# Editing a minibinder against the toxin HicA

The binder covers a surface of the toxin HicA, from Coriobacteriia, that runs from histidine-bearing loops across exposed strands to a helix carrying arginines. It is a 92-residue minibinder and meets this surface with its first and fourth helices. All structures and binding effects described here come from computation, and none has been measured.

Target sequence: MVKRREVIDCLRRAGLHPTGGTNHEHWTDGTHFTQVPRHREISNQLFARIKRQAGITDETRDDEHVLHG

Starting binder sequence: SKAEKRKMIRQPAKVALELAKGEREFPVTREVIKAVEGGTLTIRVAKILIKKTKAAIKSAKKAGKPQETIDELEAILDLLELILKLKIELAN

Computed backbone of the complex, before any changes:
Amino acid sequence: MVKRREVIDCLRRAGLHPTGGTNHEHWTDGTHFTQVPRHREISNQLFARIKRQAGITDETRDDEHVLHG
Amino acid sequence: SKAEKRKMIRQPAKVALELAKGEREFPVTREVIKAVEGGTLTIRVAKILIKKTKAAIKSAKKAGKPQETIDELEAILDLLELILKLKIELAN
Repeated sequence: MVKRREVIDCLRRAGLHPTGGTNHEHWTDGTHFTQVPRHREISNQLFARIKRQAGITDETRDDEHVLHG
Repeated sequence: SKAEKRKMIRQPAKVALELAKGEREFPVTREVIKAVEGGTLTIRVAKILIKKTKAAIKSAKKAGKPQETIDELEAILDLLELILKLKIELAN
């Protein structure tokens, strides 16, 4: 499980913004689209789906994955 | 612009299709699959599916279905409502 805030921070760093939704909050950058549940905690499986829908990939992400010994 | 709004419909429709495929036990989600895959998700069809999805949510809650199921149906409802709004804006 991850906190909803961590999911939101991830989306904002990727350039997405909230754009409505009643039961779930909708997020977009004009090209990608995803929904974030309003629950405090979000499963790792759902977080992975949100990232895929948002166009977030590991190749442009934090240095830890690129800094191999 | 109208080209941007047409693009903005494609992603919610794709997400709705993906979610509906995960909840095939409901007649309404099978109708969503058919409409999206068949390219027949018109304003009229979207209005019908919204009503049917609201009814399915109400029935699923009464039947004590898992929260995950309710969440997915509500996600589909939100997407259908967004798609309807965008299609109406395109028509005006």

Helix 1 of the binder lies against target F33, R52 and Q53. Helix 4 runs from the target loop T22–H24 across Q35 and F33, and also reaches H39 and R49. Every edit is made in the binder, and each candidate is compared with the working design, the best one so far.

## L to Y at position 79

Binder L79, on helix 4, rests against target F33 and Q35. Replacing it with Y is predicted to weaken binding greatly. The candidate has no reliable bound arrangement from which to read contacts. The rigid ring and its hydroxyl may not fit the space that leucine fills.

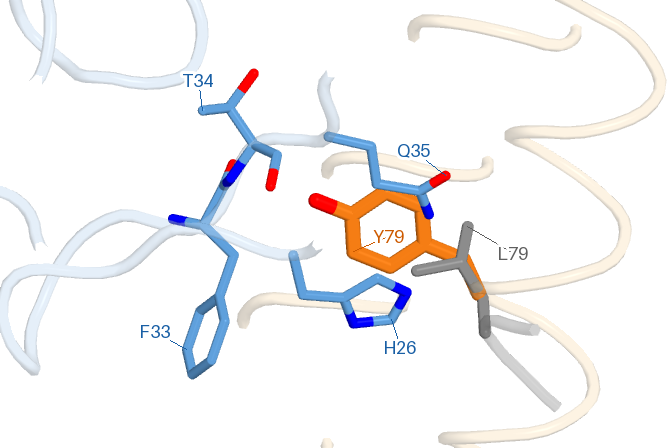
L to Y at position 79 near target H26, F33 and Q35, with the old side chain gray, the new one orange and target residues blue. Each close-up shows one of several predicted models, with close polar atoms joined by dashes; the text follows the consensus of the predictions, so the two can differ.

## V to D at position 15 and E to K at position 18

On helix 1, V15 touches target Q53, while E18 forms a salt bridge with R52 and a hydrogen bond to Q53. Upon these edits, the complex is predicted to form far less readily. No dependable placement emerges. Putting a charge at a nonpolar contact could be costly, as could facing arginine with lysine, and this candidate cannot separate the two.

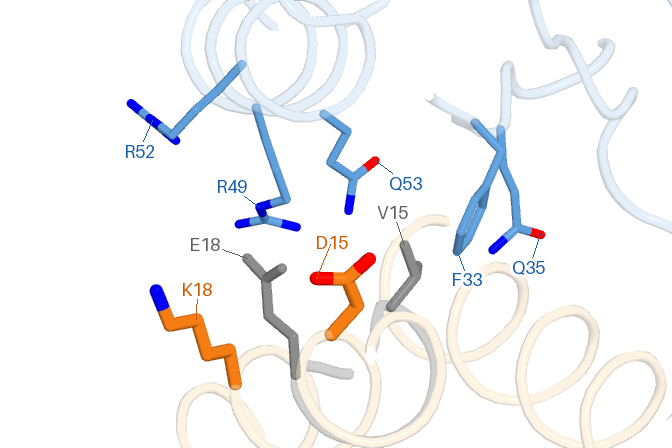
V to D at position 15 and E to K at position 18, with target F33, R49, R52 and Q53.

## D to K at position 71 and D to T at position 78

Both aspartates are on helix 4. D71 touches and hydrogen-bonds with target H24 and H39. D78 lies against T22 and N23, bonding to N23 and to the backbone of N23 and H24. Predicted affinity after these edits: sharply reduced. The binder's position becomes uncertain, plausibly because neither replacement reproduces a carboxylate's hydrogen bonds, though the share of each is unknown.

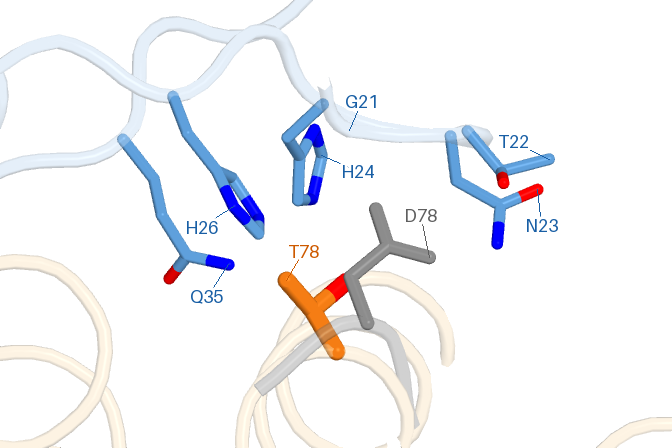
D to T at position 78, overlaid on the earlier design's pose beside target T22, N23 and H24.

## E to Y at position 72

Binder E72, on helix 4, forms a salt bridge with target R49. The edit to Y weakens predicted binding. Y72 only grazes R49, and a new hydrogen bond appears between binder Q11 and the backbone of target G30. That bond apparently does not repay the lost charge pair.

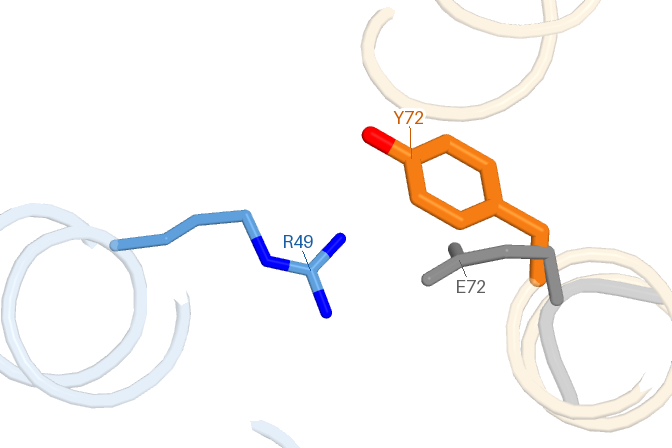
E to Y at position 72, with target R49.

## D to K at position 78

This candidate changes only D78, the binder's hydrogen-bonding partner for target N23 and H24. Upon the edit, the modelled complex forms much less readily. It has no trustworthy bound structure. A carboxylate can accept hydrogen bonds from backbone NH groups, whereas lysine's amine only donates, which probably leaves this loop without a suitable partner.

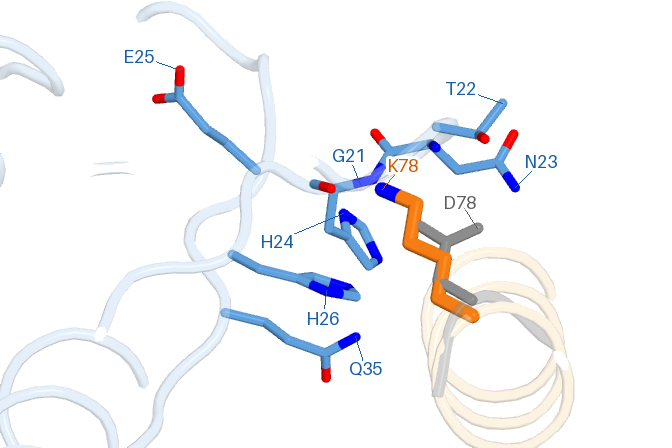
D to K at position 78, overlaid on the earlier design's pose beside target T22, N23, H24 and H26.

## E to K at position 18

Here the binder's E18, which pairs with target R52 and Q53, is edited alone. Expected affinity after the edit: greatly reduced. Again the binder finds no convincing placement, likely because attraction to R52 becomes repulsion. This edit could account for the earlier result with D15, so the effect of D15 itself stays unknown.

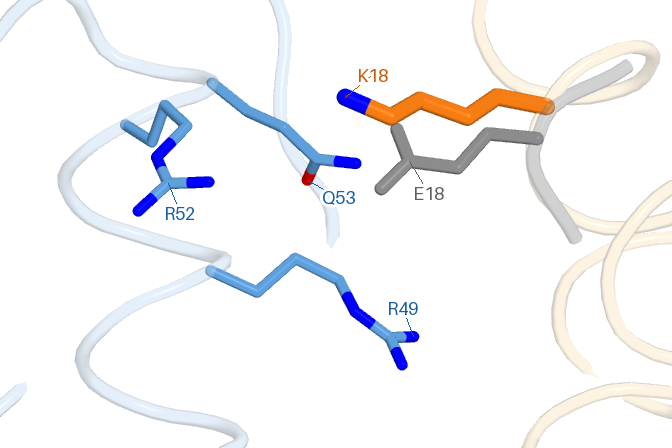
E to K at position 18, with target R49, R52 and Q53.

## A to K at position 13

Binder A13, on helix 1, makes no lasting contact with the target. The edit to K is predicted to strengthen binding, and the candidate becomes the working design. K13 has no lasting contact either, so the interface does not explain the gain.

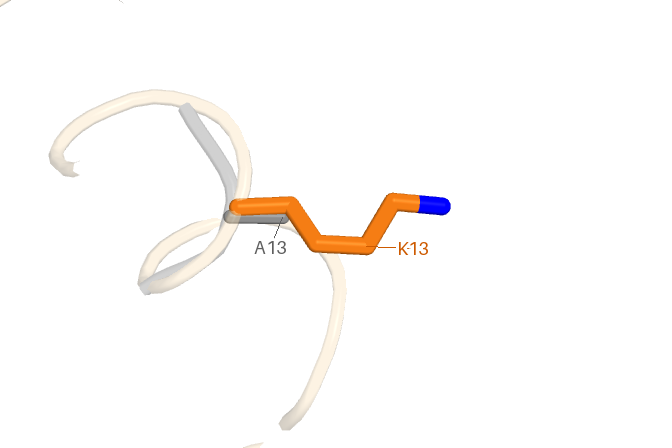
A to K at position 13, with no target residue near enough to draw.

## L to A at position 79

Binder L79 sits against target F33 and Q35. Upon its edit to A, the complex is expected to form far less readily. A79 no longer reaches F33 and only brushes Q35. Together with the tyrosine result, this suggests that the site needs filling by a side chain of about leucine's size and shape.

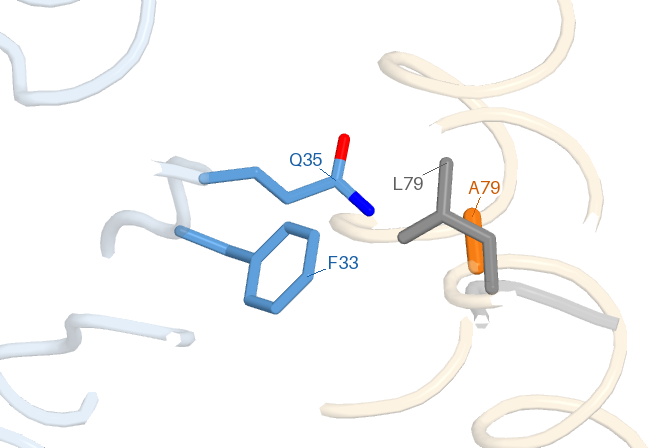
L to A at position 79, with target F33 and Q35.

## E to Q at position 74

Binder E74, on helix 4, touches target N23. Computed affinity after the edit to Q: sharply reduced. Q74 still touches N23, while binder E18 gains a hydrogen bond to target Q53 and binder L19 a contact with R49. These contacts do not explain the loss, although the missing negative charge may matter.

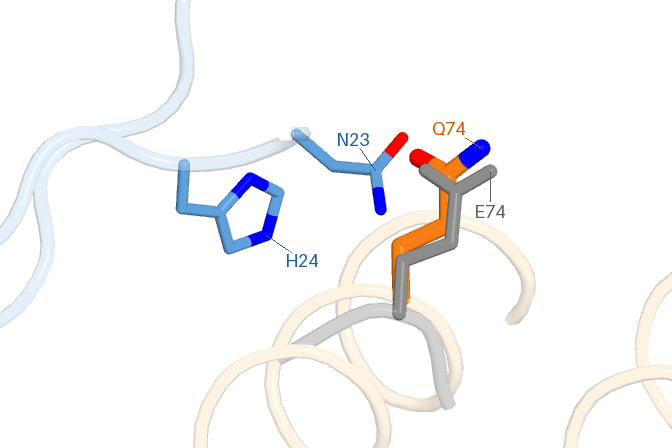
E to Q at position 74, with target N23 and H24.

## L to Q at position 79 and L to Y at position 82

These helix 4 leucines share target F33, with L79 also touching Q35 and L82 touching H26. The edits are predicted to weaken binding greatly. Q79 keeps F33 and hydrogen-bonds to Q35, Y82 touches H26 and F33, and binder Q11 gains target H32. However, binder D71 loses its contacts with H24 and its packing against H39. The pair may shift helix 4, at a cost the new contacts cannot cover.

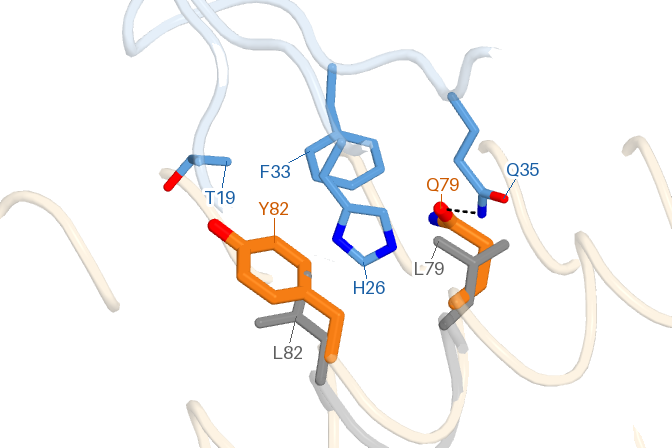
L to Q at position 79 and L to Y at position 82, with target H26, F33 and Q35.

## Q to L at position 11 and E to D at position 72

Binder Q11, on helix 1, touches target F33, and E72 pairs with R49. Upon these edits, the modelled complex forms more readily, and both join K13 in the working design. L11 lies against T31 as well as F33, and the shorter D72 keeps the salt bridge. Wider nonpolar cover with the charge pair intact is a plausible reason, but neither edit can be credited alone.

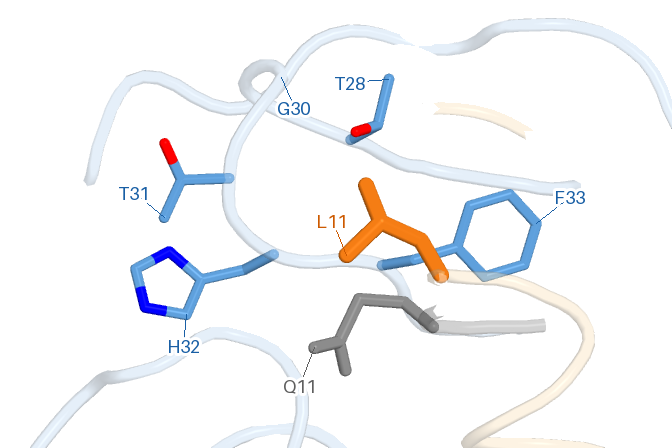
Q to L at position 11, with target T31, H32 and F33.

## A to G at position 75

Binder A75, on helix 4, touches target H24 and makes backbone hydrogen bonds to H24 and Q35. Predicted affinity after the edit to G: greatly improved, so G75 enters the working design. It keeps only the backbone bond to Q35. Glycine usually destabilizes a helix, but removing the methyl group may relieve crowding where this helix passes close to the target.

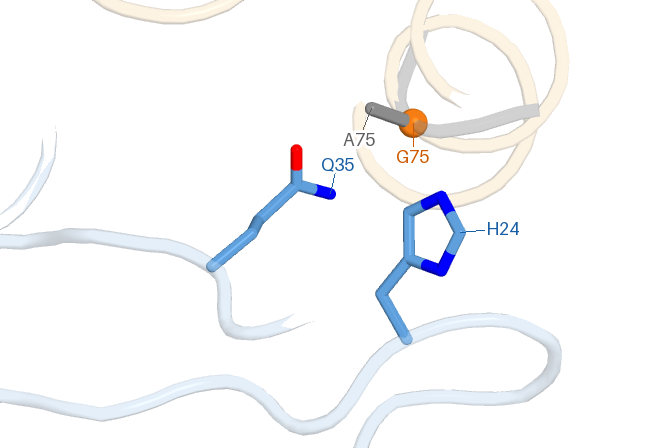
A to G at position 75, with target H24 and Q35.

## E to H at position 18 and D to S at position 71

Binder E18 engages target R52 and Q53, and D71 engages H24 and H39. These edits greatly weaken predicted binding. H18 touches R49 instead of its former partners, and S71 bonds to H24 but loses H39. Binder Q67 also loses H39, while L82 picks up H26. Either missing carboxylate could be responsible.

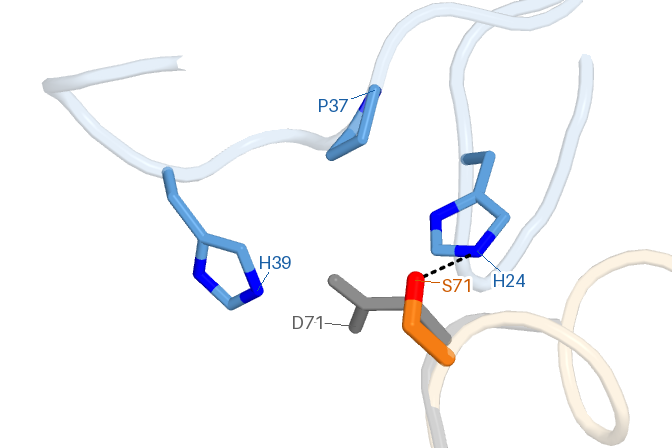
D to S at position 71, with target H24, P37 and H39.

## G to L at position 75 and L to Y at position 82

In the working design, G75 bonds through its backbone to target Q35, and L82 touches F33. Upon these edits, the complex is computed to form far less readily. L75 keeps its bond and touches H24 and Q35. Y82 contacts H26 and F33 and bonds to the backbone of target T19, and binder D78 adds contacts with H24. Elsewhere, binder V15 and E18 lose target Q53, and Q67 loses H39. The added bulk may tilt the binder, though which edit does so is unresolved.

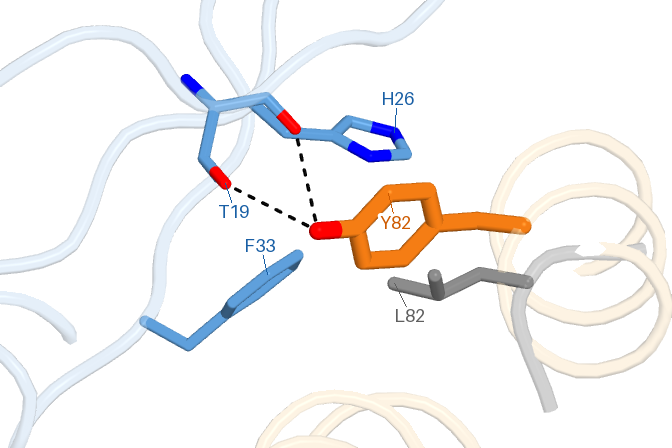
L to Y at position 82, with target T19, H26 and F33.

## L to F at position 19

Binder L19, on helix 1, only skims target Q35 and R49. Modelled affinity after the edit to F: greatly reduced. F19 rests against R49, a contact that does not itself explain the loss. The ring might disturb that arginine, which is also the partner of binder D72.

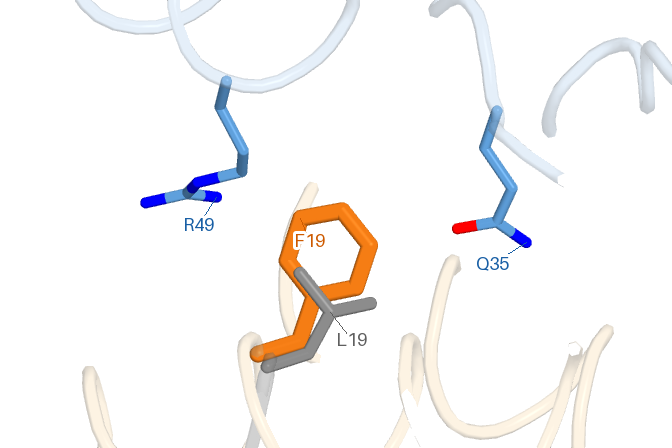
L to F at position 19, with target Q35 and R49.

## L to Y at position 79 and L to A at position 82

Both binder leucines touch target F33, and L79 also meets Q35. The edits are expected to weaken binding greatly. Neither new residue holds a lasting target contact. Binder D71 gains target P37, E74 gains H24, and D78 gains a bond to the backbone of T22. Shrinking position 82 does not appear to make room for Y79, and the lost cover over F33 is the likely cost.

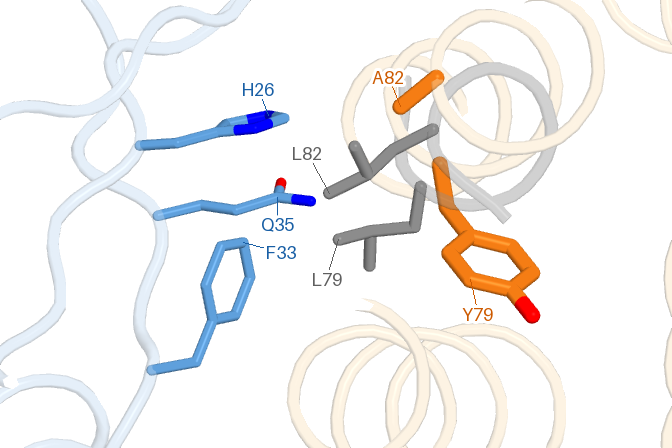
L to Y at position 79 and L to A at position 82, with target H26, F33 and Q35.

## The resulting design

The best design carries Q to L at position 11, A to K at position 13, E to D at position 72 and A to G at position 75. It is predicted to bind far better than the starting binder, with a confidently modelled interface.

Final binder sequence: SKAEKRKMIRLPKKVALELAKGEREFPVTREVIKAVEGGTLTIRVAKILIKKTKAAIKSAKKAGKPQETIDDLEGILDLLELILKLKIELAN

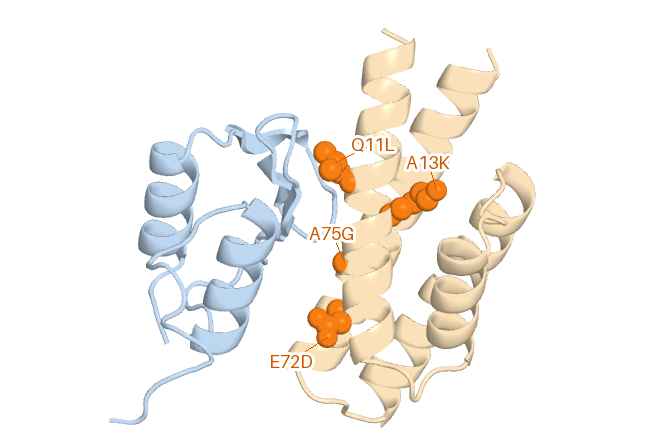
The whole final complex, with the target pale blue, the binder pale orange and side chains that differ from the start as orange spheres.

## What this target wants from a binder

The predictions favor nonpolar cover over target F33, supplied by binder L11, P12, V15, L79 and L82. Leucine at position 79 outperforms both alanine and tyrosine. Around this patch they favor acidic side chains: E18 for target R52 and Q53, D72 for R49, D78 for the T22–H24 loop, and E74 beside N23. D71 bridges target H24 and H39, though it is only ever edited alongside another position. Glycine is favored at position 75, next to target Q35, and lysine at position 13 for reasons the contacts do not reveal.

The predictions argue against neutralizing or reversing those acidic residues, and against aromatic rings at positions 19, 72 and 79. Bulk at positions 75 and 82 is also suspect, on the evidence of paired edits. Extra contacts are a poor guide here: several candidates gain some and lose predicted affinity, while G75 gives some up and improves it.